# Recognizing the helical surface of an ESAT-6-like protein

The ESAT-6-like protein of Mycolicibacterium duvalii presents a long helical surface on which aromatic and aliphatic side chains lie beside charged ones. A binder must cover the nonpolar groups without taking water from charges it cannot pair.

Target sequence: MSTPAMPPPTGSTALTTDLELMVAIAGKTDARNEELRAMLGSFITAMSSVPASVWGGVAAARFREVVERWNGESVRLHAALARIAETIRDNERILREVAETHSQRIGSVAAAL

The starting design, an 81-residue minibinder with two helices: GGAIGELKGEAMKLVKELVKDFKEAPRIVEDFLEEMEEKEDDDDKKKKKKERKELKALIPFMEEAAKKLMEKLIDWAADII

Folding the sequences together gives this model.
């Protein structure tokens, strides 16, 4: 009996691939967040540069309300995306530490045998 | 799991609010331009010609920004999911 039964890929190999994917997703989230932040910031800056003398009073007030809502929504969106990336990284760190601890205990038991 | 799903839901809600506000802003500019034309005399038209041109140019800029935001949202969902 010498044919090695291939166990299903579990433990360190499958987990390592999942952890690498988590890091990649967090990085993509940050990159997309910066792209959105730059685009929204440029737009808000351009809209804020329109002189008040160009607008009538009521229209100027309505326009400023929309720009302020947009600015607040943009800040909250940036924060939400940053929290997603941070949460993914935190989860990856925890899973990595647990896996390393588990692997160390298996290695210690094997060495003692 | 759940926490990331809740954060994704909040992000999607914020993008929808941004898109809604993008649509509102061009309408405000259009309404103002119509108001200027209704209350026109020759002196007002000359004085505000430059300003009217600048405001009118904002409409396609706002529409392009909304289009780019929607494209980034689609890319973001594809990358995160």
């Amino acid at each position: 009996m010498s044919t090695p039964a291939m166990p299903p890929p579990t433990g360190s190999t499958a987990l390592t691939t999942d952890l690498e994917l988590m890091v990649a997703i967090a990085g993509k989230t940050d990159a997309r967040n910066e792209e959105l932040r730059a685009m929204l910031g440029s737009f808000i800056t351009a809209m804020s540069s329109v002189p008040a003398s160009v607008w009538g009073g009521v229209a100027a007030a309505r326009f400023r309300e929309v720009v302020e809502r947009w600015n607040g929504e943009s800040v909250r969106l940036h924060a939400a995306l940053a929290r997603i990336a941070e949460t993914i990284r935190d989860n990856e760190r925890i899973l990595r530490e647990v896996a390393e601890t588990h692997s160390q205990r298996i290695g210690s038991v094997a060495a003692a045998l | 799991g759940g926490a990331i799903g809740e954060l994704k839901g909040e992000a999607m809600k914020l993008v929808k609010e941004l898109v809604k506000d993008f649509k509102e802003a061009p309408r405000i500019v259009e309404d103002f331009l119509e108001e200027m034309e209704e209350k026109e005399d020759d002196d007002d038209k000359k004085k505000k010609k430059k300003e009217r041109k600048e405001l009118k140019a904002l409409i396609p800029f706002m529409e392009e920004a909304a289009k780019k935001l929607m494209e980034k949202l689609i890319d973001w969902a594809a990358d995160i999911i």

Every structure here, like every gain, loss or tie, is estimated by computation rather than measured. Each mutant is built on and compared with the reference, the best design so far. All mutations are in the binder.

## The centre, around target Trp70

The first mutant changes alanine 11 to leucine, leucine 14 to lysine, leucine 18 to serine and phenylalanine 61 to methionine, and scores far below the start. It has no reliable modelled placement. Originally Leu14 rests on target Arg76 and Leu77, and Leu18 on target Trp70 and Glu73, so polar replacements plausibly remove useful nonpolar cover.

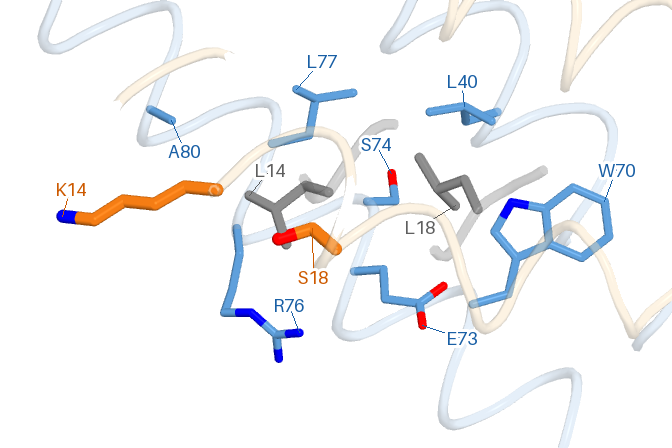
Leucine 18 to serine and leucine 14 to lysine, overlaid on the starting pose near target Trp70 and Leu77, with old side chains gray, new ones orange and target residues blue. Throughout, dashed lines are the polar contacts of just the one model drawn; the text goes by what most predictions agree on, which may be fewer bonds.

Changing leucine 18 to tyrosine and leucine 69 to methionine puts the design behind in the prediction. The leucines touch target Trp70 and Met39, respectively, but the mutant's position is too uncertain for contacts to explain the loss.

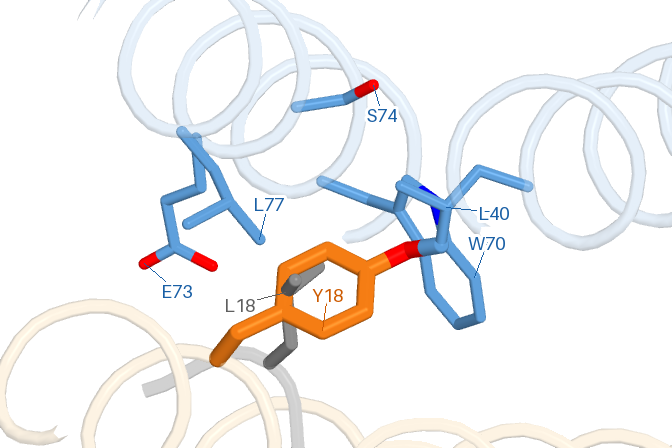
Leucine 18 to tyrosine, near target Trp70, Glu73 and Ser74.

With phenylalanine 22 to methionine and tryptophan 76 to leucine, the mutant comes out ahead and becomes the reference. Met22 keeps target Phe43 and Trp70 but loses Leu40; Leu76 keeps target Arg32 and Leu81 but loses Ile84. Binder Leu18 now reaches target Ser74, so the smaller side chains may let the helices settle more comfortably.

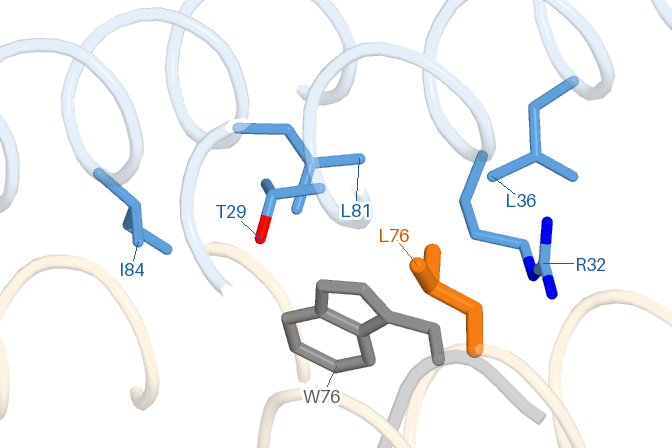
Tryptophan 76 to leucine, near target Arg32, Leu81 and Ile84.

A mutant combining glutamate 17 to serine, aspartate 21 to glutamate, alanine 25 to serine and leucine 58 to glutamate scores below the reference. Ser17 hydrogen-bonds to target Glu73, but position 58 leaves target Val50, position 21 leaves target Trp70, and binder Glu24 loses its salt bridge to target Arg69. These losses seem to outweigh the new bond.

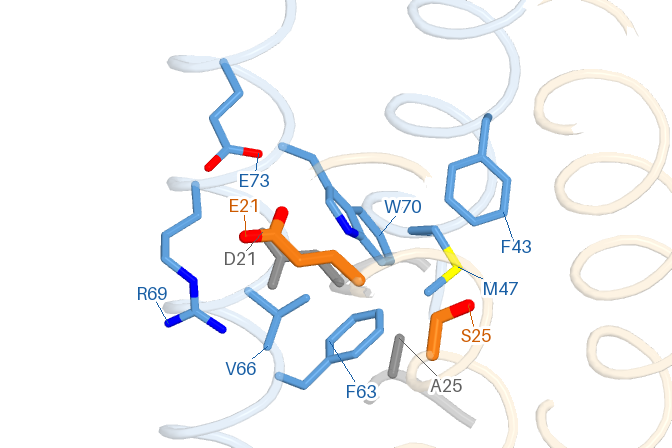
Aspartate 21 to glutamate and alanine 25 to serine, near target Phe63, Arg69 and Trp70.

## The first helix and its ends

Together, leucine 7 to isoleucine, leucine 14 to valine, glutamate 24 to arginine and glutamate 51 to alanine come out far behind. No dependable complex emerges. Glu24 pairs with target Arg69 in the reference, so repulsion is one possible cause; altered packing at the other positions is another.

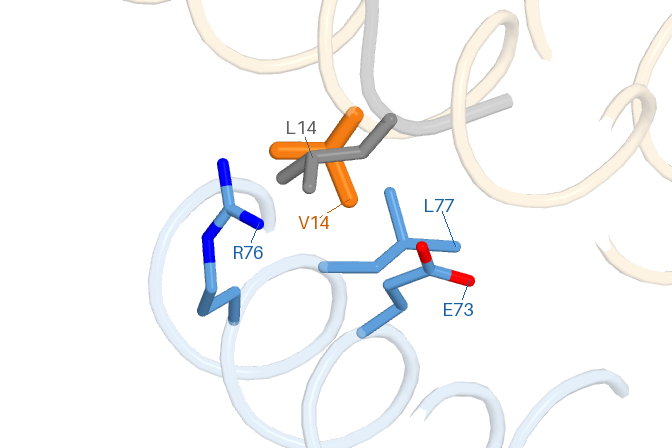
Leucine 14 to valine, near target Glu73, Arg76 and Leu77.

Isoleucine 4 to leucine with phenylalanine 32 to tyrosine scores above the reference, and both are carried forward. Leu4 adds target Ile84 to its neighbours Thr87 and Ile88, while Tyr32 retains the ring's contacts with target Trp55 and Ala59. Broader packing at position 4 may help, though neither mutation is tested alone.

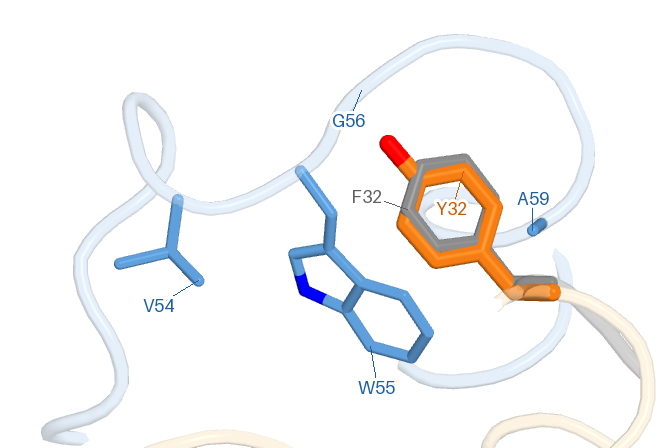
Phenylalanine 32 to tyrosine, near target Trp55 and Ala59.

Leucine 7 to glutamine and aspartate 79 to glutamate leave the prediction about level and are not kept. Gln7 preserves packing against target Arg83 and Ile84 and adds a hydrogen bond to Thr87. Glu79 still pairs with target Arg32, so the existing interactions largely survive.

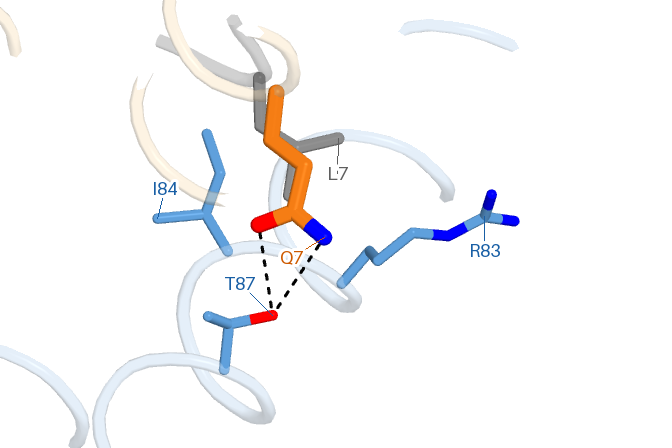
Leucine 7 to glutamine, near target Arg83, Ile84 and Thr87.

## The face shared by both helices

Leucine 18 to tyrosine, glutamate 54 to valine, leucine 58 to methionine and lysine 72 to isoleucine come out ahead as a group, and all enter the reference. Tyr18 spans target Trp70, Ser74 and Leu77. On the second helix, binder Val54 meets target Val50 and Val54, and Met58 moves from target Val50 to Met47 and Phe63. Ile72 trades a salt bridge with target Glu35 for wider packing. Added nonpolar cover is a likely explanation, and the earlier loss with Tyr18 suggests that its companion mutations matter.

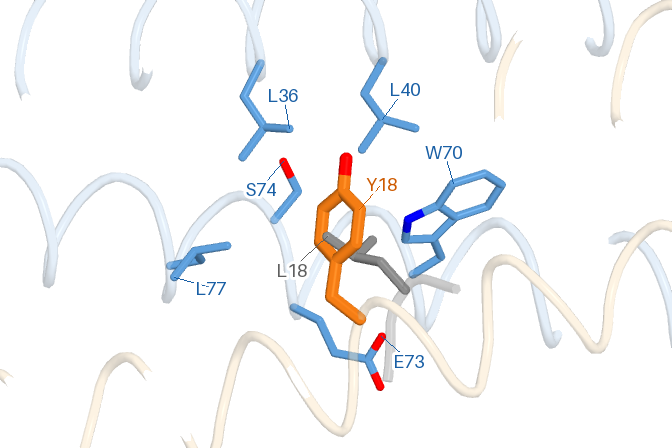
Leucine 18 to tyrosine, near target Trp70, Ser74 and Leu77.

The mutant with leucine 14 to isoleucine and isoleucine 80 to valine scores above that reference and replaces it. Ile14 keeps target Arg76 and Leu77 and adds Glu73, while position 80 switches from target Ile84 to Thr29. Binder Asp75 also gains a salt bridge to target Lys28. Both mutations conserve hydrophobic character, which points to shape.

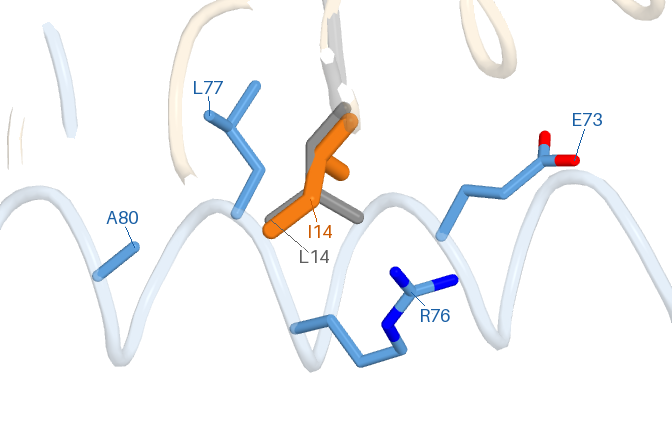
Leucine 14 to isoleucine, near target Glu73, Arg76 and Leu77.

Changing tyrosine 32 to valine, alanine 65 to phenylalanine, leucine 69 to isoleucine and valine 80 to histidine leaves the design behind. Phe65 packs broadly around target Phe43 and Trp70, and His80 hydrogen-bonds to target Thr29. However, Val32 loses target Trp55 and Ile69 loses target Trp70, apparently costing more than the additions return.

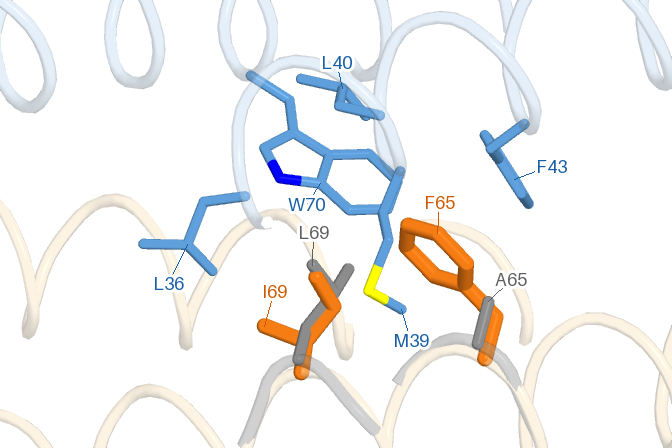
Leucine 69 to isoleucine and alanine 65 to phenylalanine, near target Met39, Phe43 and Trp70.

Isoleucine 14 to tyrosine, methionine 22 to tryptophan, glutamate 24 to phenylalanine and leucine 69 to isoleucine together score far below the reference. The binder shifts: Tyr14 lands on target Ile84, Phe24 has no lasting partner, and Leu4 loses its whole patch. The new rings may be too bulky for the previous arrangement.

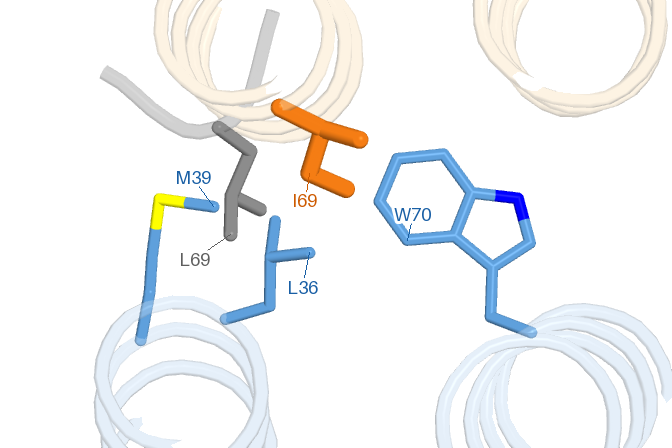
Leucine 69 to isoleucine, near target Leu36, Met39 and Trp70.

With leucine 7 to glutamine and tyrosine 18 to leucine, the mutant falls behind in the prediction. Gln7 again bonds to target Thr87. Leu18 touches target Leu40 and Trp70 but gives up Glu73, Ser74 and Leu77. Since Gln7 appeared in a level mutant, loss of the ring is the likelier cause.

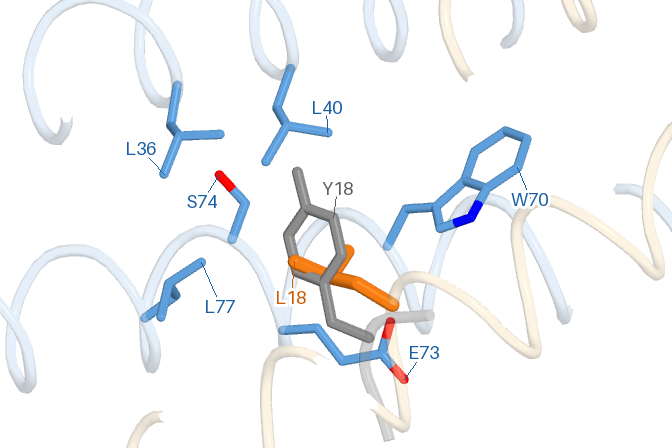
Tyrosine 18 to leucine, near target Leu40, Trp70 and Leu77.

## Where charged edges meet the nonpolar strip

The combination of leucine 7 to glutamate, aspartate 21 to lysine, glutamate 24 to tyrosine and alanine 25 to leucine comes out far behind. Lys21 puts a positive charge beside target Arg69, formerly a salt-bridge partner. Tyr24 forfeits the bridge to target Arg62, and Glu7 leaves target Ile84. Leu25 packs more widely than alanine, but this seemingly cannot compensate.

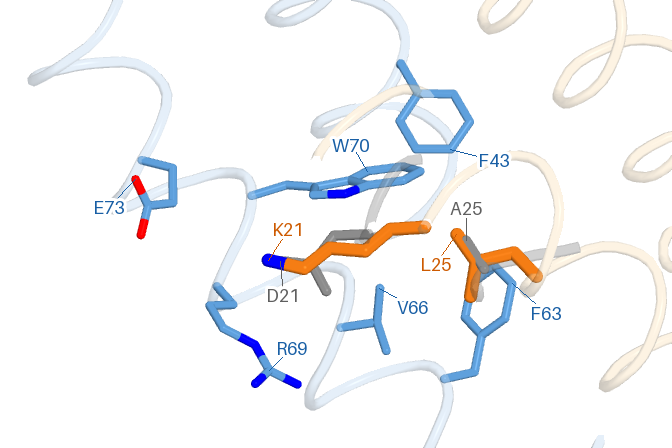
Aspartate 21 to lysine and alanine 25 to leucine, near target Val66, Arg69 and Trp70.

Leucine 7 to glutamine paired with methionine 62 to isoleucine scores below the reference. Gln7 regains its hydrogen bond, and Ile62 adds target Met47 to Phe43 and Phe63. These contacts do not explain the decline, though a branched side chain may fit between the rings less well than flexible methionine.

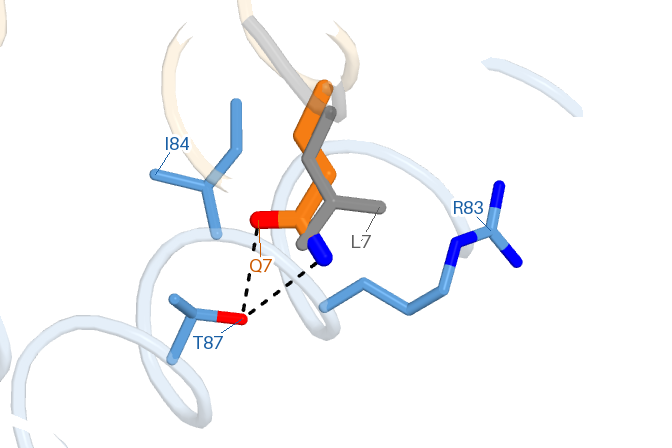
Leucine 7 to glutamine, beside target Arg83, Ile84 and Thr87.

Mutating leucine 55 to glutamate, leucine 69 to alanine, leucine 73 to aspartate and aspartate 79 to glutamate sends the design far behind. Position 55 releases target Val54 and Trp55, Ala69 only grazes target Leu36, and Asp73 leaves it. Glu79 lacks the bridge to target Lys28. Stripping the second helix of nonpolar surface probably accounts for much of the drop.

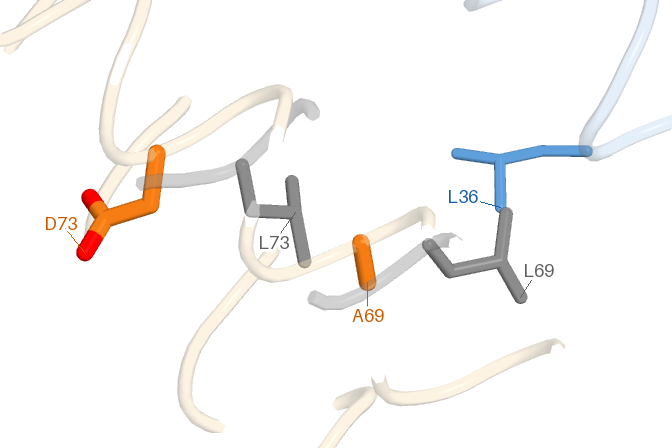
Leucine 69 to alanine and leucine 73 to aspartate near target Leu36, with the old binder overlaid on the new pose.

A mutant carrying glutamate 17 to arginine, alanine 25 to arginine, aspartate 79 to leucine and isoleucine 81 to leucine scores far below the reference. Arg17 pairs with target Glu73 but approaches Arg69. Arg25 brings bulk and charge against target Val66 and Trp70, probably a poor setting for either. Leu79 swaps a salt bridge for packing, and position 81 loses target Leu81.

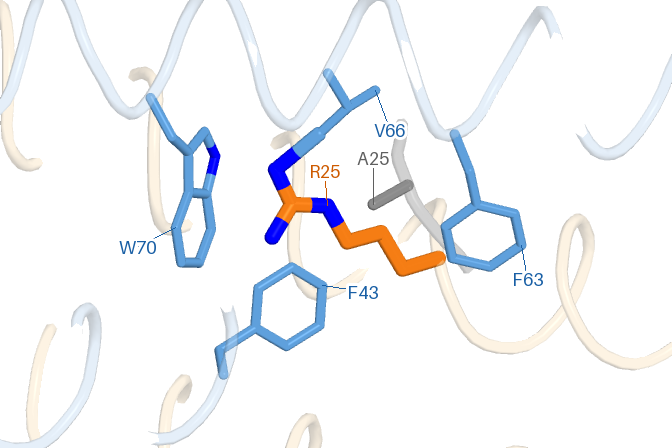
Alanine 25 to arginine, near target Phe63, Val66 and Trp70.

## The whole interface

The best design scores far above the start and has a confidently predicted interface. Its new residues are Leu4, Ile14, Tyr18, Met22, Tyr32, Val54, Met58, Ile72, Leu76 and Val80.

Final sequence: GGALGELKGEAMKIVKEYVKDMKEAPRIVEDYLEEMEEKEDDDDKKKKKKERKVLKAMIPFMEEAAKKLMEILIDLAADVI

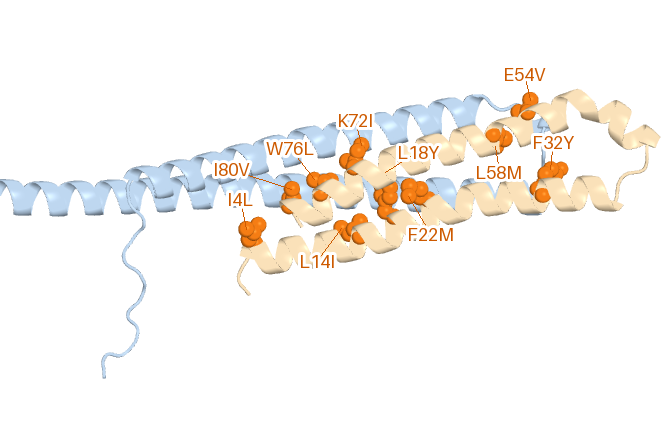
The final complex, with the target pale blue, the binder pale orange and side chains that differ from the start as orange spheres.

The predictions favor nonpolar cover along both binder helices, although grouped mutations leave individual contributions uncertain. On the first helix, this means aliphatic side chains at 4 and 14, tyrosine at 18 and methionine at 22 beside target Trp70, alanine at 25, and an aromatic ring at 32 against target Trp55. On the second, it means leucines at 55, 69, 73 and 76, methionines at 58 and 62 near target Phe63, and branched nonpolar residues at 54 and 72.

At the edges, they favor binder acids at 21 and 24 facing target Arg69 and Arg62, and at 75 and 79 near target Lys28. They disfavor reversing the charges at 21 and 24, putting polar side chains in the nonpolar strip, and crowding the first helix with several new rings at once.